User: The target is a carboxypeptidase-like protein from Flavobacteriaceae: MRYLTVLVFILFSGFCFSQNNGSIQGIVLDGEINDEPLMYANVFIEGTTVASSSDENGLFYFQNLADGNYTLVYSFAGYETKKLNVKVASSQKTSVSVSLSARTISFTDSSSLIKSEKGKD
The starting nanobody, numbered sequentially, is: QVQLQESGGGLVQAGGSLRLSCAASGRTAKLIAMGWFRQAPGKEREFVAAIETLDNTRYDADSVKGRFAISRDNAKNTVYLQMNSLKPEDTAVYYCAAGRDGDGVPTAGYYDYWGQGTQVTVSS

Computed backbone of the complex, before any changes:
């Protein structure tokens, strides 16, 4: 009699684990090429080891997420890193888009040198 | 940076059909959702239908469910609203709207870009 009651309580506690079913889908775009899809961009959830990368259509996915606010960090070699906050709810899909731009390299020192050394031409 | 151009509005008899089109131009790849709102004289703007661009998930207002169908031509960045079995209560200005970010819910605050609107008039 007592062992059956304990077994029933254990079975009921198992049903509470399904609340991690939120998801994120998104697209990463190349701002340098008219927002064409950006393949191989890294996307990770800040403060975690959870990461994804964009595919040939620029798409990425995260699944099995608990309710909450997440910060997605988008990076690609030679491009400026962006962070975006995303709100996730159970049993819902959250859709986002981001456009990344290349870093600007300053040549201020080179510019000065070229102007003063023009004699080669 | 995104422009929306509506077309297809006009005068139609009750029970008739119209097809609205909305073409998006500019930096359209950022658009996550496109849809339609309508506003009748003296009423608040209300949601009609929307479609998500990544997976074509569709949303309909209960008042138009089964009569209106939203669809999208991915190659042309164009959405269509097929309106069948039109009623005088469908008379309104129909606005195309498009959103860049968010969770894709069919609320006006989600949408960053709006067209100028096209008049639909349904006579009895």
């Amino acid at each position: 009699m007592r062992y059956l009651t304990v077994l029933v309580f254990i079975l009921f506690s198992g049903f509470c684990f399904s609340q991690n079913n939120g998801s994120i889908q998104g697209i990463v775009l190349d701002g340098e090429i008219n927002d064409e899809p950006l393949m191989y961009a890294n996307v990770f959830i800040e403060g975690t080891t959870v990461a994804s990368s964009s595919d040939e259509n620029g798409l990425f996915y995260f699944q099995n997420l608990a309710d909450g606010n997440y910060t997605l960090v988008y990076s690609f070699a030679g491009y400026e890193t962006k962070k975006l906050n995303v709100k996730v709810a159970s049993s819902q899909k959250t859709s986002v888009s981001v456009s990344l731009s290349a870093r600007t390299i300053s040549f201020t020192d080179s510019s000065s040198l070229i102007k003063s050394e023009k004699g080669k031409d | 940076q995104v422009q929306l151009q509506e077309s297809g509005g006009g005068l139609v008899q009750a029970g008739g059909s119209l097809r609205l089109s909305c073409a998006a131009s500019g930096r359209t790849a950022k658009l996550i959702a496109m849809g339609w709102f309508r506003q009748a004289p003296g009423k608040e703007r209300e949601f009609v239908a929307a479609i998500e661009t990544l997976d074509n998930t569709r949303y309909d207002a209960d008042s138009v469910k089964g009569r209106f169908a939203i669809s999208r031509d991915n190659a042309k960045n164009t959405v269509y609203l097929q309106m069948n079995s039109l009623k005088p209560e469908d008379t309104a200005v129909y606005y195309c709207a498009a959103g860049r970010d968010g969770d894709g819910v069919p609320t006006a605050g989600y949408y960053d870009y709006w067209g100028q609107g096209t008049q639909v008039t349904v006579s009895s």

Reply: All structures and outcomes here are computed rather than measured.

User: The first mutant changes the binder's CDR3: R to L at position 100 and G to K at 102. Neither has known contacts, since the starting design cannot be placed reliably. Which is predicted to bind more strongly?

Reply: The starting design, which remains the incumbent. The mutant cannot be placed either, so contacts offer no explanation.

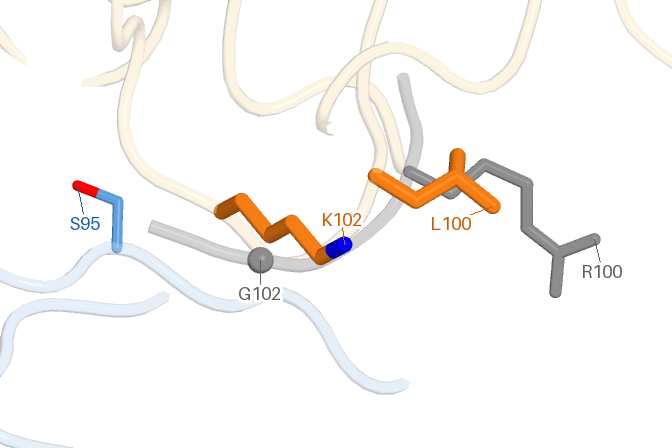
R to L at 100 and G to K at 102 near target S95, with old side chains gray, new ones orange and target residues blue. The close-ups each come from a single predicted structure, whose polar contacts are dashed; the text counts only contacts that most of the models share.

User: Do G to N at 102 and D to E at 103, also without known contacts, make a better binder?

Reply: Yes, a far better one by prediction, and it becomes the incumbent. N102 hydrogen-bonds to the backbone of target K93 and S95, pairs its own backbone with S95, and rests against T94 and S95. E103 lies against target V86 and T94 and hydrogen-bonds to K87's backbone. Together they probably anchor CDR3 along the target's strands.

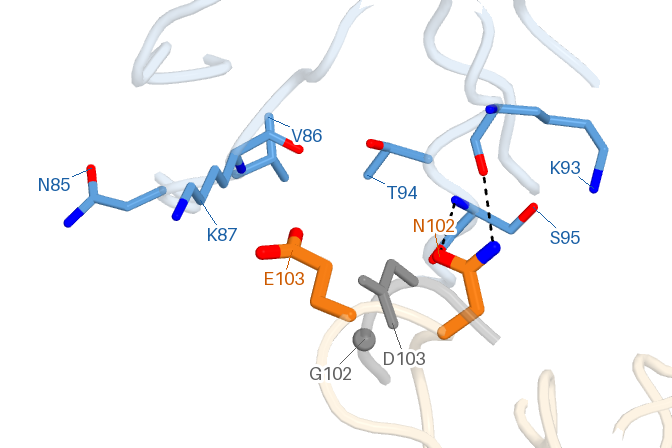
G to N at 102 and D to E at 103, with target V86, K87 and K93 to S95.

User: In CDR1, A29 touches target L29, while R100 pairs backbones with target S97. Do A to I at 29 and R to S at 100 improve affinity?

Reply: No, predicted affinity is far poorer, and no dependable complex emerges. Isoleucine may crowd a spot sized for alanine.

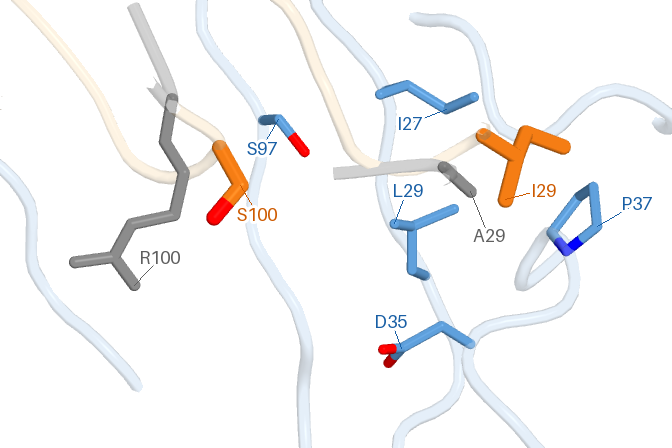
A to I at 29 and R to S at 100, with target L29 and S97.

User: Take D to Q at 55, in CDR2, and R to E at 100. D55 forms a salt bridge with target K93, and R100 pairs with target S97. Does binding drop?

Reply: Yes, it is predicted to drop. Q55 hydrogen-bonds to target Q25 instead, and E100 keeps the backbone pairing. Binder R27 and K30 also lose contacts with target N34 and D35. The lost salt bridges may be the cost.

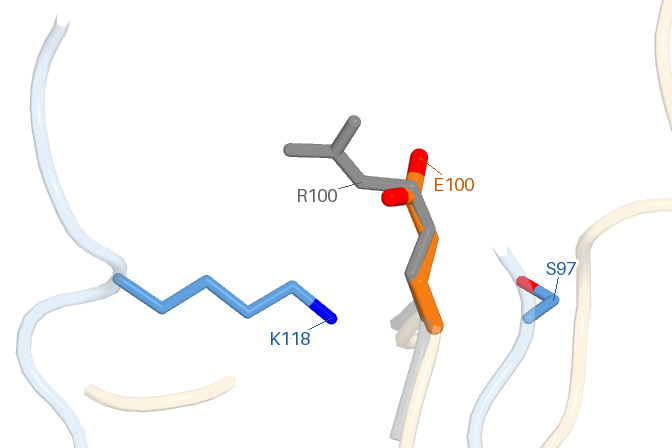
R to E at 100, with target S97 and K118.

User: Binder K30 bonds with target D35 and S97, and I32 nestles against target S95, V96 and S97. Say whether K to P at 30 with I to V at 32 raises binding.

Reply: It doesn't; predicted binding falls sharply, leaving no trustworthy placement. Proline lacks a backbone NH and valine fills less space, so either could be responsible.

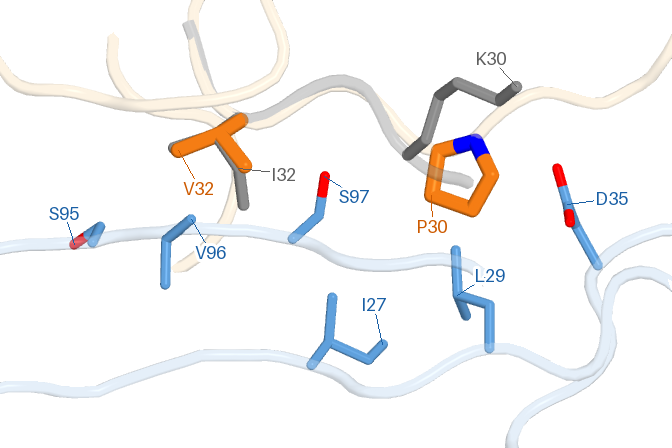
K to P at 30 and I to V at 32, overlaid on the incumbent's pose, with target D35 and S95 to S97.

User: Are R to K at 100, D to S at 101 and D to E at 112 an improvement? R100 pairs with target S97, D101 touches target V96, and D112 has no lasting contact.

Reply: Yes, a predicted improvement, and all three carry forward. K100 keeps the pairing, S101 hydrogen-bonds to target S95's backbone, and E112 makes no stable contact. The new bond may help, though no mutant isolates it.

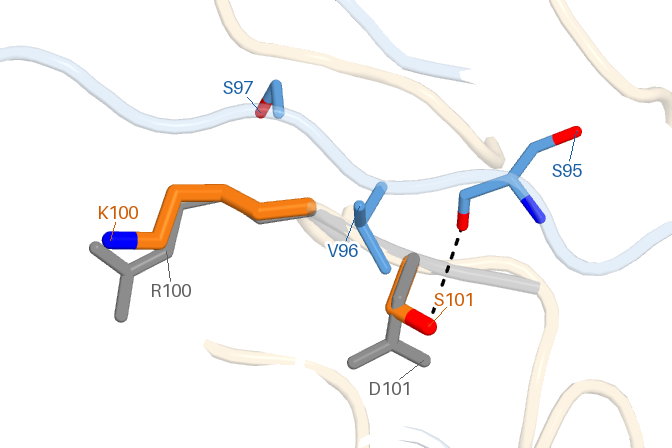
R to K at 100 and D to S at 101, with target S95 to S97.

User: Binder R27 hydrogen-bonds to target G31 and N34 and forms a salt bridge with D35; E103 meets target V86, K87 and T94. How do R to Q at 27 and E to T at 103 rank against the incumbent?

Reply: The incumbent is predicted to bind much more strongly. Q27 merely rests on target D35, and T103 only grazes T94. Thinning both contact patches probably hurts.

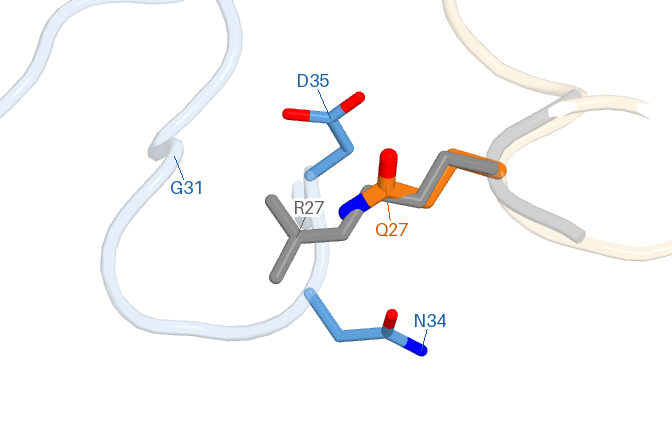
R to Q at 27, with target G31, N34 and D35.

User: At those same contacts, do R to T at 27 and E to M at 103 make a better binder?

Reply: No, it is predicted to be about the same, so the incumbent stays. T27 lies against target N34 and D35, and M103 against V86 and T94. Binder S101 trades its hydrogen bond for contact with target V96. Close packing may matter more than charge at these two positions.

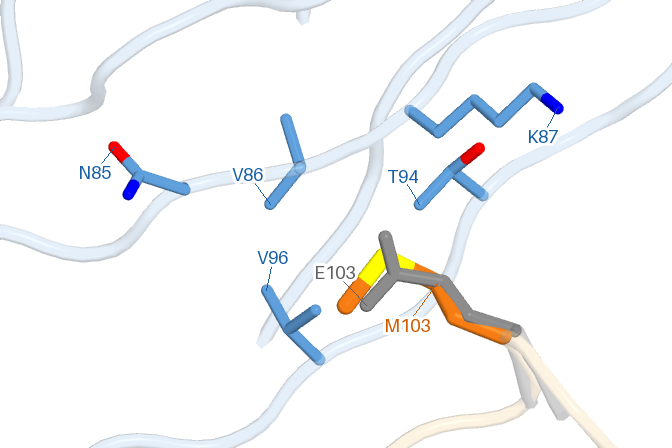
E to M at 103, with target V86, K87 and T94.

User: Binder A29 touches target L29, and L54 leans on target Q25. Do A to P at 29 and L to N at 54 give better affinity?

Reply: No, far poorer predicted affinity, with no clear binding arrangement. Proline may distort CDR1, or asparagine may not reproduce leucine's packing.

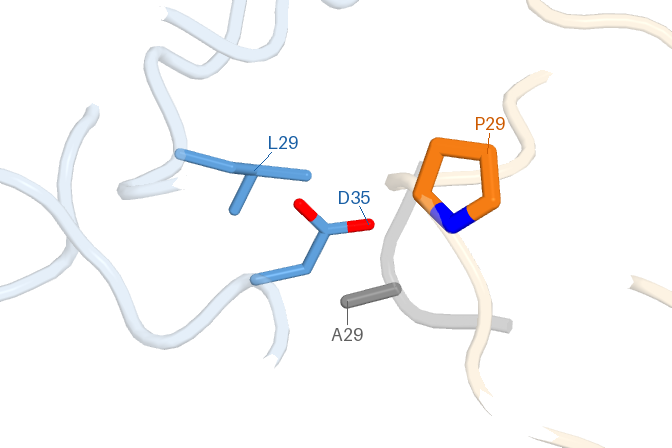
A to P at 29, overlaid on the incumbent's pose, with target L29 and D35.

User: Judge R to Y at 27 with I to D at 32. R27 holds target G31, N34 and D35, and I32 covers target S95 to S97. Does binding drop?

Reply: Yes, steeply in the prediction, and the complex becomes uncertain. Position 27 has tolerated threonine, so I suspect the charge placed against the strand at 32, though tyrosine's bulk could contribute.

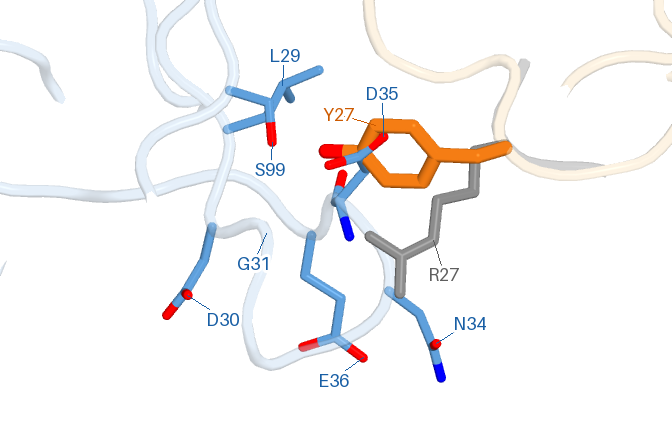
R to Y at 27, overlaid on the incumbent's pose, with target G31, N34 and D35.

User: Say whether N to S at 102 and E to S at 103 raise binding. N102 grips target K93 to S95, and E103 meets target V86, K87 and T94.

Reply: They don't; they lower predicted binding. The serines keep hydrogen bonds to target S95 and K87 but lose K93, T94 and V86, probably because they are too short. Binder K30 also loses its salt bridge.

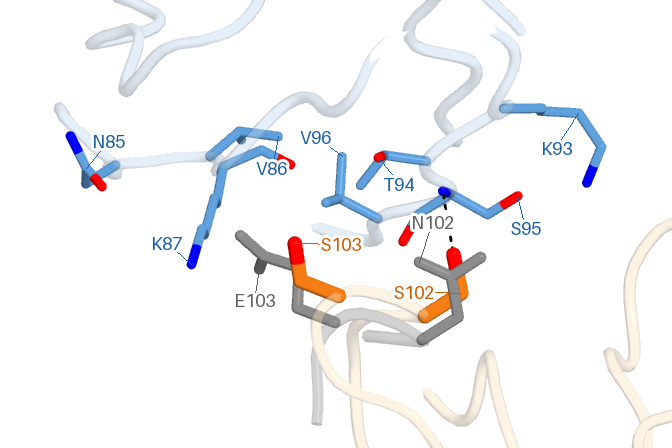
N to S at 102 and E to S at 103, with target V86, K87 and K93 to S95.

User: Are L to F at 54, S to G at 101 and N to R at 102 an improvement? L54 touches target Q25, S101 bonds to target S95, and N102 to K93 and S95.

Reply: No, a large predicted step backward, without a credible docking arrangement. Glycine cannot make serine's side-chain bond, and the two larger residues may not fit.

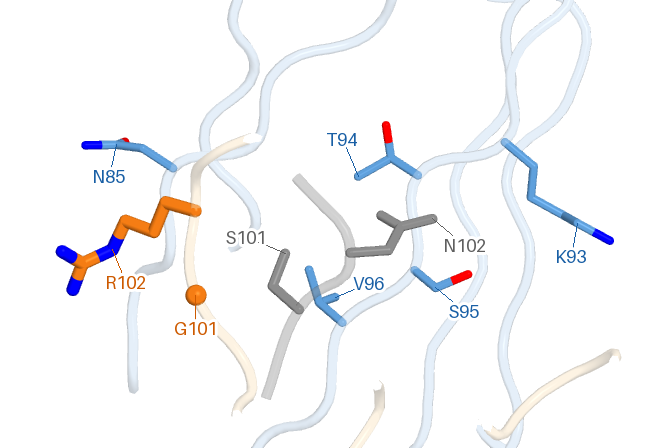
S to G at 101 and N to R at 102, overlaid on the incumbent's pose, with target K93 to V96.

User: Rank I to Q at 32 with N to T at 102 against the incumbent, where these residues together span target K93 to S97.

Reply: The incumbent appears far stronger, and the mutant finds no convincing position. It probably misses isoleucine's nonpolar surface, asparagine's hydrogen bonds, or both.

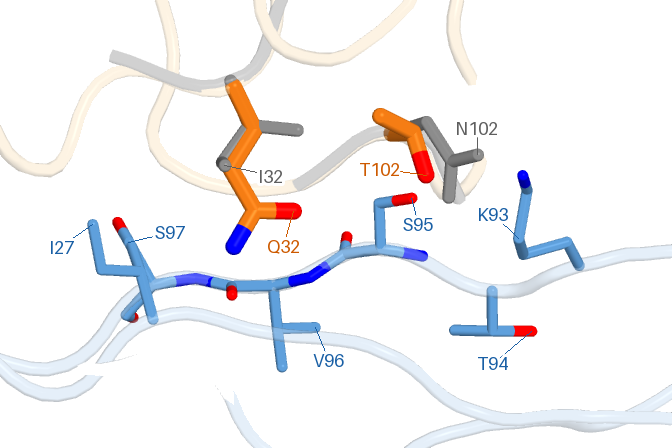
I to Q at 32 and N to T at 102, overlaid on the incumbent's pose, with target K93 to S97.

User: Binder E52 just brushes target S95, and P106 makes no consistent contact. Do E to D at 52 and P to D at 106 make a better binder?

Reply: Yes, by prediction, and this becomes the incumbent. D52 hydrogen-bonds to target S95, while D106 has no regular partner. Binder L54 gains contact with target G26, and D55 a hydrogen bond to Q25. The shorter acid may seat CDR2 better, although an indirect effect from 106 is possible.

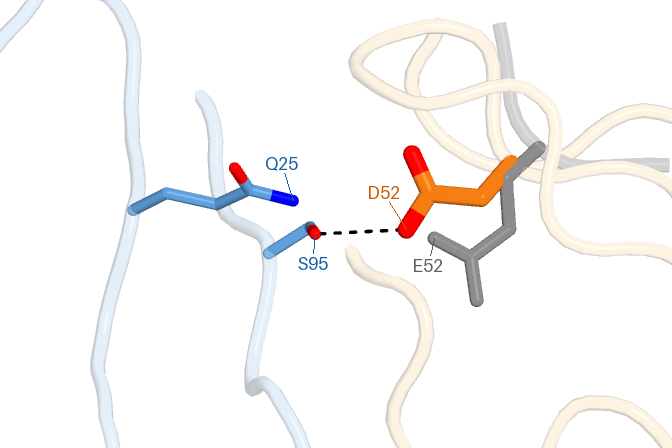
E to D at 52, with target Q25 and S95.

User: Do I to K at 32, D to W at 52 and L to Y at 54 improve affinity? I32 covers target S95 to S97, D52 bonds to S95, and L54 touches Q25 and G26.

Reply: No, predicted affinity is much poorer, and the binder's placement is unresolved. A charge and two bulky rings probably fit badly against these strands.

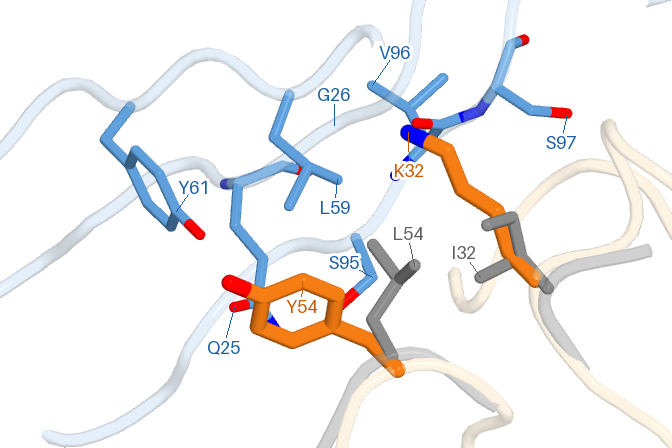
I to K at 32 and L to Y at 54, overlaid on the incumbent's pose, with target Q25, G26 and S95 to S97.

User: Judge K to I at 30 with K to S at 100. K30 forms a salt bridge with target D35, and both bond to target S97 through their backbones. Does binding drop?

Reply: No, predicted binding holds steady, and the incumbent stays. Both backbone bonds survive, and I30 touches target L29, though binder R27 loses target G31 and N34. The backbone seems to matter most here. Tolerance of S100 also points to I29 as the likelier problem in their earlier pairing.

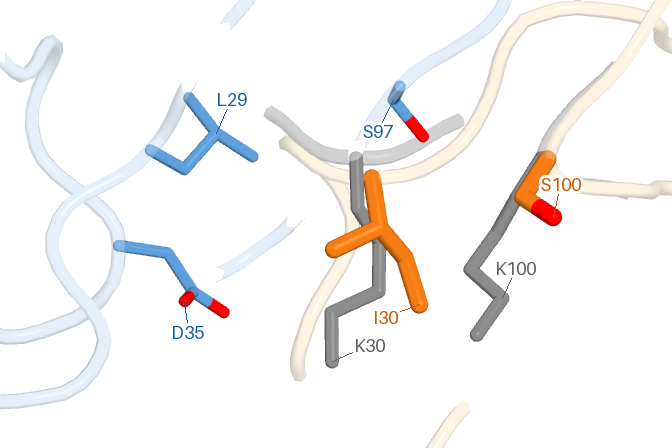
K to I at 30 and K to S at 100, with target L29, D35 and S97.

User: Which design is best overall, and what does this target want?

Reply: The best carries D52, K100, S101, N102, E103, D106 and E112, and is predicted to bind far better than the start, with a confidently modelled interface: QVQLQESGGGLVQAGGSLRLSCAASGRTAKLIAMGWFRQAPGKEREFVAAIDTLDNTRYDADSVKGRFAISRDNAKNTVYLQMNSLKPEDTAVYYCAAGKSNEGVDTAGYYEYWGQGTQVTVSS

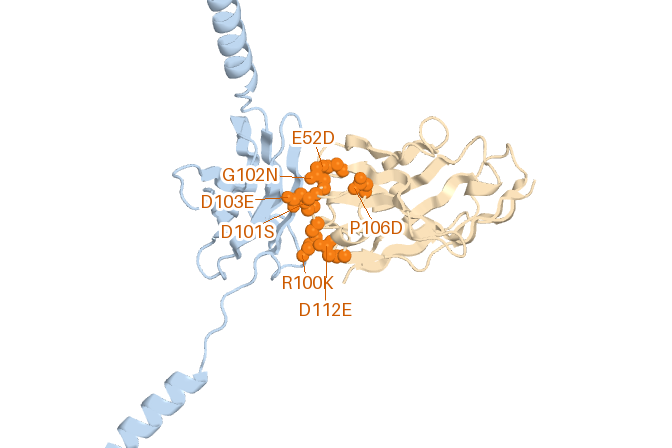
The final complex, with the target pale blue, the binder pale orange and changed side chains as orange spheres.

The predictions favor a binder that follows the target strand from K93 to S97, with backbone bonds from binder positions 30, 100 and 102. They favor serine at 101, asparagine at 102, and a long side chain at 103, glutamate or methionine, reaching target V86 and T94. In CDR1, they favor small A29, nonpolar I32, and a residue at 27 that contacts target N34 and D35. In CDR2, they favor D52 bonding to target S95, with L54 and D55 beside target Q25.

Side chains at 30 and 100 appear more flexible in identity, provided their backbone bonds survive. Since mutations always come in groups, the warnings are inferences: avoid proline at 29 or 30, polar or charged residues at 32, aromatic rings at 52 or 54, and short side chains at 103.